# Reading a nanobody interface on a bacterial glyoxalase

A tyrosine on a helix stands out at this site on a bacterial glyoxalase, beside a stretch of strands mixing greasy and polar side chains. Our binder is a nanobody (VHH), numbered sequentially along its chain, as is the target.

Target sequence: MEKLNQVMLYVDDVEKAKAFWTETLEFVVVSETPLAEDYVAVEVSPTKDAETSLTIMAKEFIEKYSPEVNLGTPSLMFKEKNFDALYSKLNDLGLTGHDIVEMNGQRVFNFQDGQGNYFAVSD

Starting nanobody: QVQLVESGGGLVQSGDSLRLSCTASGRTSSIQTTGWYRQAPGKRRELVADIVFGYLLVYADSVKGRFTISRDNTKDTVYLQMNSLKPEDTAVYYCNAYVKSDQKLYWGKGTQVTVSS

Structure prediction before any mutation:
């Protein structure tokens, strides 16, 4: 294995998730893959050349066609150069859960996507 | 670009088995989905089976338990094993593949499967 290519994120509303990751977090759309019955898988990443992307799929699609798949949110930590600016943006939107914490020389905060999925950011 | 060529169709009797093959050529490394659809006369093309992102197996309810999709990555070939065939399985079977680099869905020309009573 050479790299982590994609992480699957299963959500209730794919268009809402697309908007959150691209508009609020300024990720770019890498691809939109058509699936059966007009479902779409949306791949987003911080930049077009990022090594790892998120692929967003509807929980409903998975429940219907592959019900054995674990729908749980993966525990992800992102790195951010503009850490304080990102925290302030998400905090002003009411999407942070706790104050910034410091551990081993790094600062960390958590955020949510508005659909009950939680993620972390470090500096 | 990707080209898809189906084979393995034919005329069989109810209860028989057939195995369809779809061989991809060209820039196959960026295929994200590949699978099978079918279209009977006067009907819309419908999903049969799909391999999504190389590992998620998707089946239509009408074929679940009877049909099996598989892939041989060394040959860029997708198979559809069709067991316990019924007359209602009669259709032209198309393979397809979504290629990320082109942002396009490619289709084969189709292969006829006819199941008589």
């Amino acid at each position: 294995m050479e790299k982590l290519n994609q992480v699957m994120l299963y959500v209730d509303d794919v268009e809402k998730a697309k908007a959150f990751w691209t508009e609020t977090l300024e990720f770019v759309v890498v691809s939109e893959t058509p699936l059966a019955e007009d479902y779409v898988a949306v791949e987003v990443s911080p930049t077009k050349d990022a090594e790892t992307s998120l692929t967003i799929m509807a929980k409903e699609f998975i429940e219907k066609y592959s019900p054995e798949v674990n729908l749980g949110t993966p525990s992800l930590m992102f790195k951010e150069k503009n850490f304080d600016a990102l925290y302030s943006k998400l905090n002003d939107l009411g999407l942070t859960g706790h104050d910034i914490v410091e551990m081993n020389g790094q600062r960390v905060f958590n955020f949510q996507d508005g659909q009950g999925n939680y993620f972390a950011v470090s500096d | 670009q990707v080209q898809l060529v189906e084979s393995g169709g034919g005329l069989v009797q109810s209860g028989d088995s057939l195995r369809l093959s779809c061989t991809a050529s060209g820039r196959t490394s960026s295929i994200q989905t590949t699978g099978w659809y079918r279209q009977a006369p006067g009907k819309r093309r419908e999903l049969v089976a799909d391999i999504v992102f190389g590992y998620l197996l998707v089946y239509a309810d009408s074929v679940k338990g009877r049909f099996t999709i598989s892939r041989d990555n060394t040959k860029d070939t997708v198979y559809l094993q069709m067991n316990s065939l019924k007359p209602e399985d009669t259709a032209v079977y198309y393979c397809n593949a979504y290629v990320k680099s082109d942002q396009k869905l490619y289709w084969g020309k189709g292969t006829q499967v006819t199941v008589s009573s």

That tyrosine is target Y65, which meets binder L47 and V58. Every structure and binding verdict here comes from computation, not experiment. Each mutant is compared with its parent, the best design so far, and its substitutions carry forward only if it ranks higher. Headings name binder residues.

## Y55→H

Binder Y55, in CDR2, only grazes target M8 and Y10. Is this mutant better, worse or tied?

Prediction: Better. H55 hydrogen-bonds to target Q6 and rests against M8. Binder F53 also reaches target Q6, and binder Y59 gains a backbone-to-backbone hydrogen bond with target Y65. The smaller, polar ring probably fits this partly polar spot more snugly. This mutant becomes the parent.

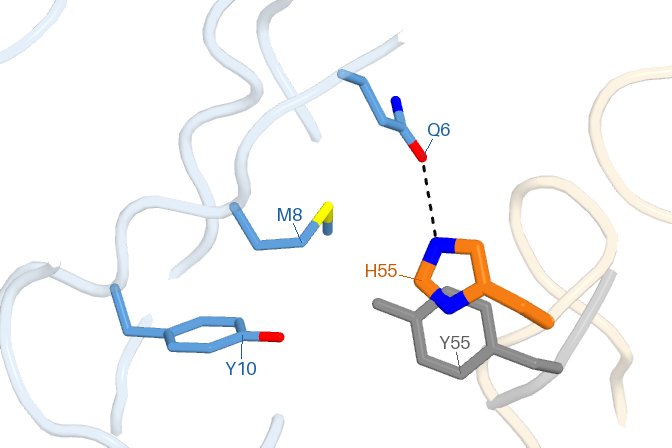
Y55→H beside target Q6, M8 and Y10, with the old side chain gray, the new one orange and target residues blue. Only one of the repeated predictions is pictured each time, with dashes for its possible hydrogen bonds; the description keeps to bonds found in a majority of the models.

## Q32→W + L57→F

Binder Q32, in CDR1, hydrogen-bonds to target T33, while the backbone of binder L57, in CDR2, bonds to target S66. How would these substitutions change the interaction?

Prediction: They would weaken it greatly. W32 lies against target S31 without the old hydrogen bond, and F57 keeps the backbone bond. Losing the polar contact may matter, but either substitution could be responsible.

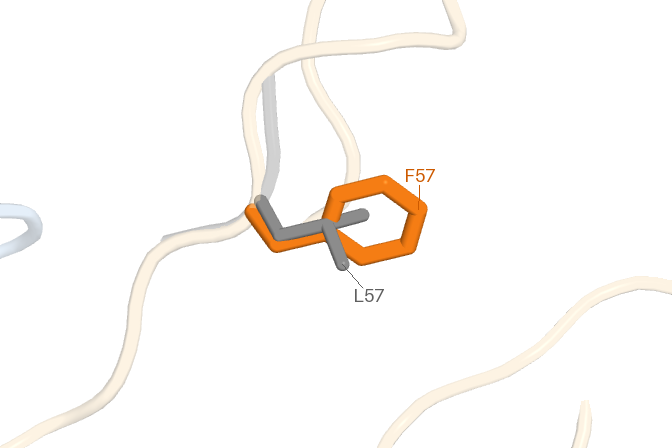
L57→F, with no target residue near enough to draw.

## L57→A + K100→R

Binder L57 bonds to target S66 through its backbone. Binder K100, in CDR3, leans on target S31 and forms a salt bridge with E43. Does this mutant bind better than the parent?

Prediction: No, far more poorly, with no reliable placement on the target. Arginine keeps the positive charge, so charge alone seems insufficient here, although trimming position 57 could also be the cause.

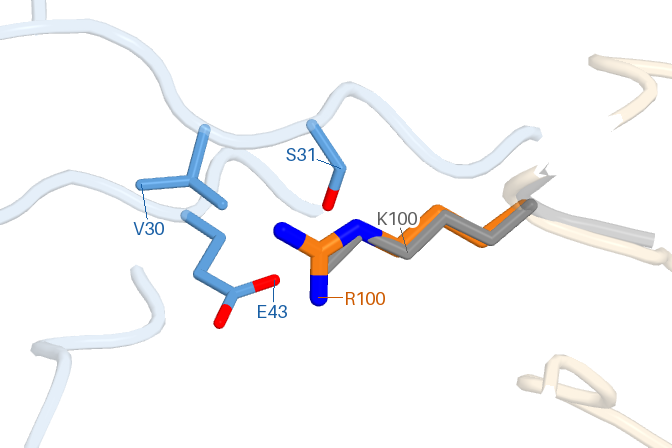
K100→R near target V30, S31 and E43.

## F53→V + Y98→L

Binder F53, in CDR2, nestles among target Q6, M8, T33, A41 and T55. Binder Y98, in CDR3, covers target T33 and P34 and hydrogen-bonds to the E32 backbone. Better, worse or a tie?

Prediction: Much worse, with no dependable pose. Smaller aliphatic side chains probably cannot cover what the rings did, though their separate effects are unknown.

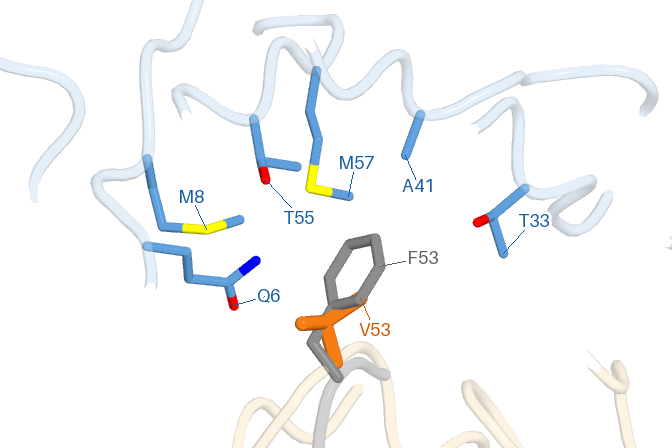
F53→V overlaid on the parent's pose, among target Q6, M8, T33, A41, T55 and M57.

## T33→I + Y98→F

Binder T33, in CDR1, brushes target T33 and L35. Binder Y98 contacts target T33, P34 and the E32 backbone. What happens to the interaction?

Prediction: It weakens sharply, and the pose becomes uncertain. Phenylalanine lacks the hydroxyl that can bond to a backbone, while isoleucine adds greasy bulk nearby. Either might be costly.

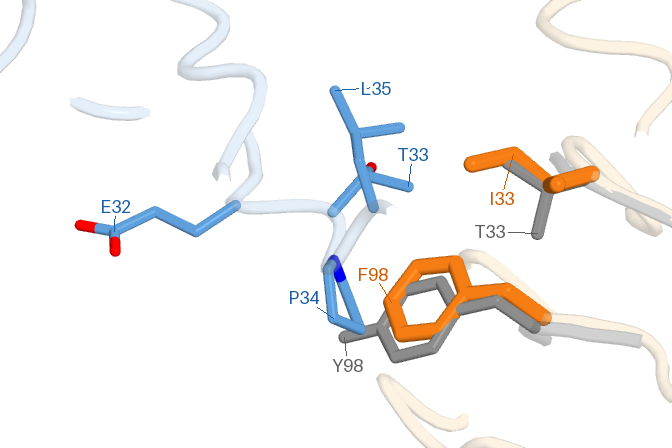
Y98→F + T33→I near target E32, T33, P34 and L35.

## L57→Q

Binder L57 meets target S66 through its backbone. Is the glutamine version a better binder?

Prediction: No, it is poorer. Q57 keeps the same hydrogen bond, so the contacts do not explain the decline.

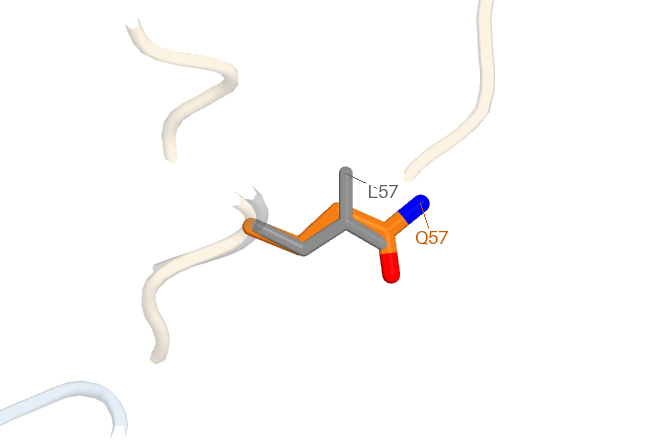
L57→Q, with no target residue within drawing range.

## F53→W

Binder F53 sits against target Q6, M8, T33, A41 and T55. Which tag fits: better, worse or tie?

Prediction: Worse by a wide margin, with no trustworthy pose. This substitution stands alone, so aromatic character is evidently not enough. The space probably suits the size and shape of phenylalanine.

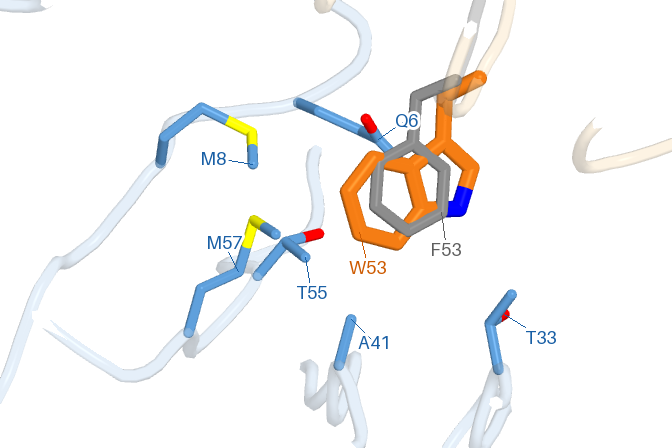
F53→W among target Q6, M8, T33, A41, T55 and M57.

## Q32→T + L57→W

Binder Q32 hydrogen-bonds to target T33, and the binder L57 backbone to target S66. How does this pair affect binding?

Prediction: It weakens it. T32 makes no lasting contact, while W57 keeps the backbone bond. Binder Y37 gains a hydrogen bond to the target A36 backbone, but binder F53 loses touch with target T33. Threonine may be too short to replace glutamine, though tryptophan could share the blame.

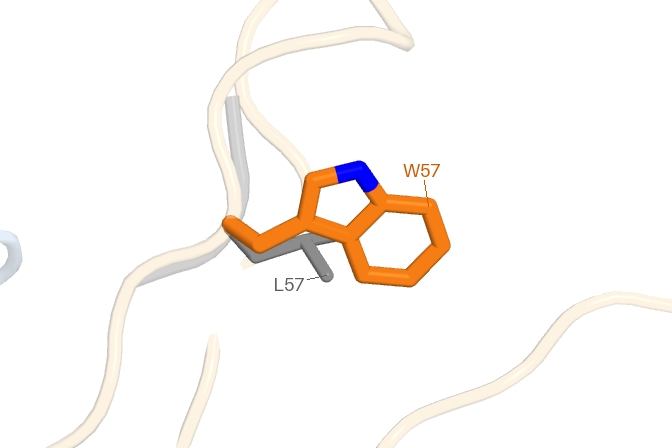
L57→W, with no target residue close enough to show.

## V52→F + V58→M

In CDR2, binder V52 rests on target L35, and binder V58 on target F61 and Y65. Does this mutant outdo the parent?

Prediction: No, it falls far behind, with no settled pose. Both replacements remain hydrophobic but are larger, so one or both may crowd the interface.

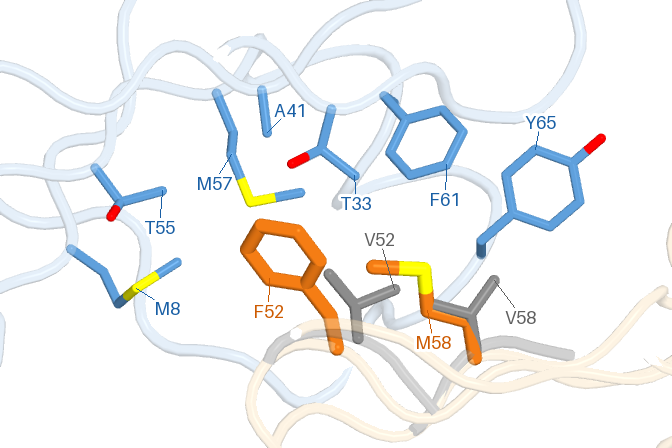
V52→F + V58→M, with target residues including M57, F61 and Y65.

## F53→D + V58→N

Binder F53 contacts target Q6, M8, T33, A41 and T55, and binder V58 touches target F61 and Y65. Better, worse or level?

Prediction: Far worse, and the binder cannot be placed with confidence. Burying charged or polar groups against largely nonpolar surfaces is costly, which could apply at either position.

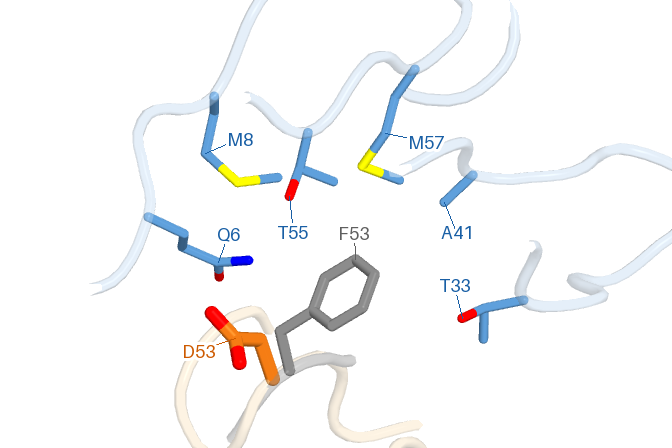
F53→D overlaid on the parent's pose, near target Q6, M8, T33, A41, T55 and M57.

## Y59→F + Y98→R

Binder Y59, in CDR2, pairs backbone to backbone with target Y65. Binder Y98 lies over target T33 and P34 and bonds to the E32 backbone. How would the interaction respond?

Prediction: It would weaken greatly, leaving no reliable pose. Phenylalanine could in principle keep a backbone bond, so losing the ring at 98 is the likelier cause, though it is not isolated.

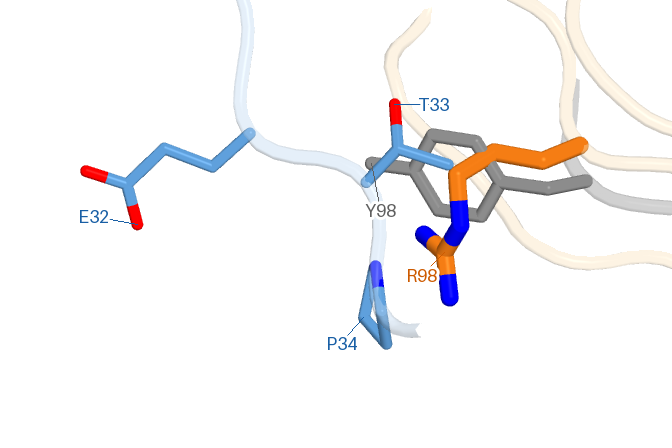
Y98→R beside target E32, T33 and P34.

## L56→P + K100→D

Binder L56, in CDR2, touches target M57 and I62. Binder K100 contacts target S31 and pairs with E43. Is this a better binder than the parent?

Prediction: No, a much poorer one, with an unresolved pose. Aspartate would face a like charge at target E43, and proline may distort the CDR2 backbone. Either could suffice.

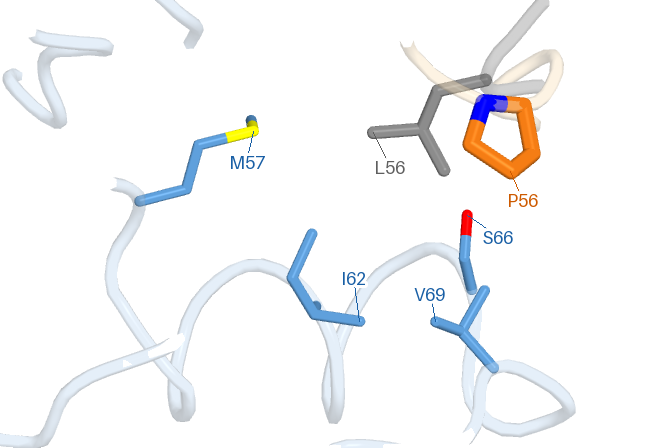
L56→P near target M57, I62, S66 and V69.

## T33→R + L57→N

Binder T33 only skims target T33 and L35, and the binder L57 backbone bonds to target S66. Would you tag this better, worse or tie?

Prediction: Worse. R33 hydrogen-bonds to the target P34 backbone and lies against L35, and N57 keeps its backbone bond. However, binder F53 loses contact with target T33. The new contacts may come at the expense of neighboring packing, or asparagine may carry its own cost.

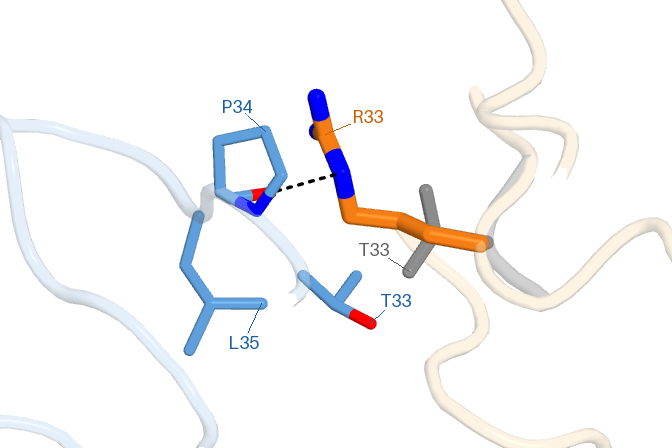
T33→R beside target T33, P34 and L35.

## V52→L + L105→R

Binder V52 rests on target L35, while binder L105, in CDR3, has no persistent target contact. What do these substitutions do to the interaction?

Prediction: They strengthen it. L52 spans target L35 and F61, and R105 hydrogen-bonds to the target P34 backbone. Binder F53 trades target Q6 and M8 for M57, and binder V58 lets go of target F61. Leucine's modest extra reach and arginine's long, hydrogen-donating side chain may both help, but the credit cannot be divided. Both carry forward into the new parent.

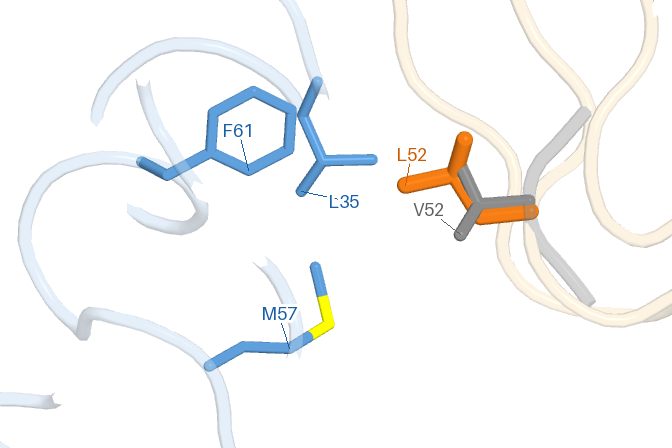
V52→L near target L35, M57 and F61.

## F53→Y + V58→N

Binder F53 now contacts target T33, A41, T55 and M57, and binder V58 touches target Y65. Does this mutant improve on the parent?

Prediction: No, it is far poorer, with no dependable placement. Each substitution brings a polar group into a hydrophobic contact, which probably suits neither. V58→N appeared in an earlier steep decline too, so tyrosine cannot be singled out.

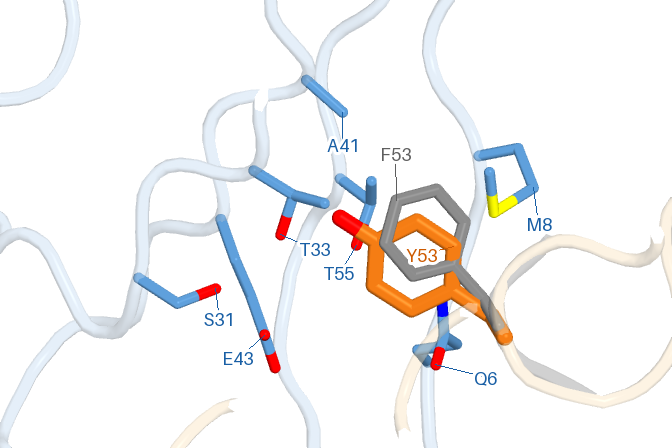
F53→Y among target residues including T33, A41, E43 and T55.

## K104→Q

Binder K104, in CDR3, makes no sustained contact with the target. Better, worse or a tie?

Prediction: A tie. Q104 also stays clear of the target, so the lost charge probably matters little. The parent keeps its lysine.

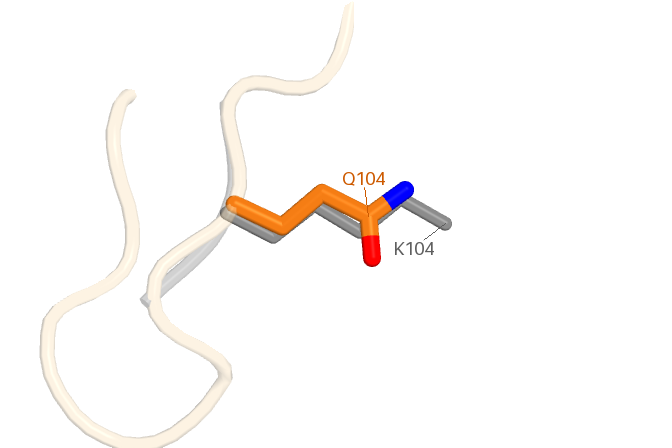
K104→Q, with no target residue near enough to appear.

## H55→Q + R105→W

Binder H55 hydrogen-bonds to target Q6 and touches M8. Binder R105 bonds to the target P34 backbone. How would this pair change binding?

Prediction: It would weaken it sharply, leaving the pose in doubt. Glutamine can hydrogen-bond but lacks histidine's ring, and tryptophan lacks arginine's flexible reach. Either difference may matter.

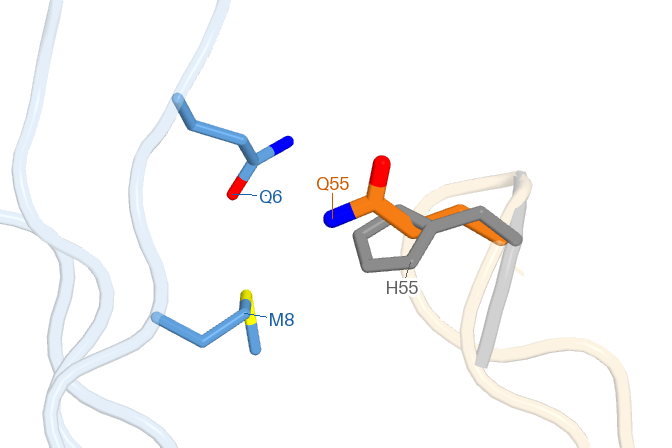
H55→Q beside target Q6 and M8.

## L57→D

Binder L57 still bonds to target S66 through its backbone. Is the aspartate version the better binder?

Prediction: No, they are on par, and the parent stays. D57 preserves the backbone bond. The contacts do not explain why aspartate is tolerated here when glutamine hurt in the earlier parent.

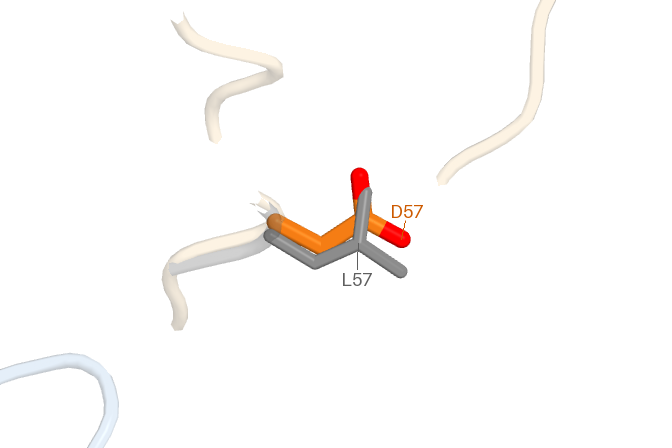
L57→D, with no target residue in drawing range.

## What this target wants

The best design carries Y55→H + V52→L + L105→R. It is predicted to bind far better than the starting nanobody, with moderate confidence in the modelled interface.

Final nanobody: QVQLVESGGGLVQSGDSLRLSCTASGRTSSIQTTGWYRQAPGKRRELVADILFGHLLVYADSVKGRFTISRDNTKDTVYLQMNSLKPEDTAVYYCNAYVKSDQKRYWGKGTQVTVSS

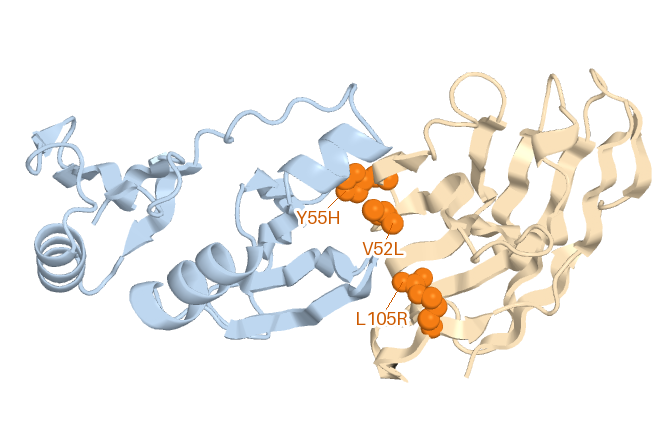
The final complex, with the target pale blue, the binder pale orange and side chains that differ from the start as orange spheres.

The predictions favor a closely fitted, mostly hydrophobic CDR2. Binder F53 sits against target T33, A41, T55 and M57, with binder L52 on target L35 and F61 and binder L56 on target M57. Binder V58 and framework L47 meet target Y65, while the backbones of binder 57 and 59 bond to target S66 and Y65.

Around this core, they favor polar side chains with suitable reach: binder H55 for target Q6, binder Q32 for target S31 and T33, binder K100 for target E43, and binder R105 for the target P34 backbone. Binder Y98 supplies a ring over target T33 and P34, although its bond to the E32 backbone is absent from the final model.

The clearest thing to avoid is tryptophan at binder 53. Paired substitutions also argue, less conclusively, against smaller or polar residues at 53, an aromatic at 52, larger or polar residues at 58, proline at 56, and replacing Q32, Y98 or K100. Binder 104 tolerates glutamine and 57 tolerates aspartate, but neither brings a predicted gain.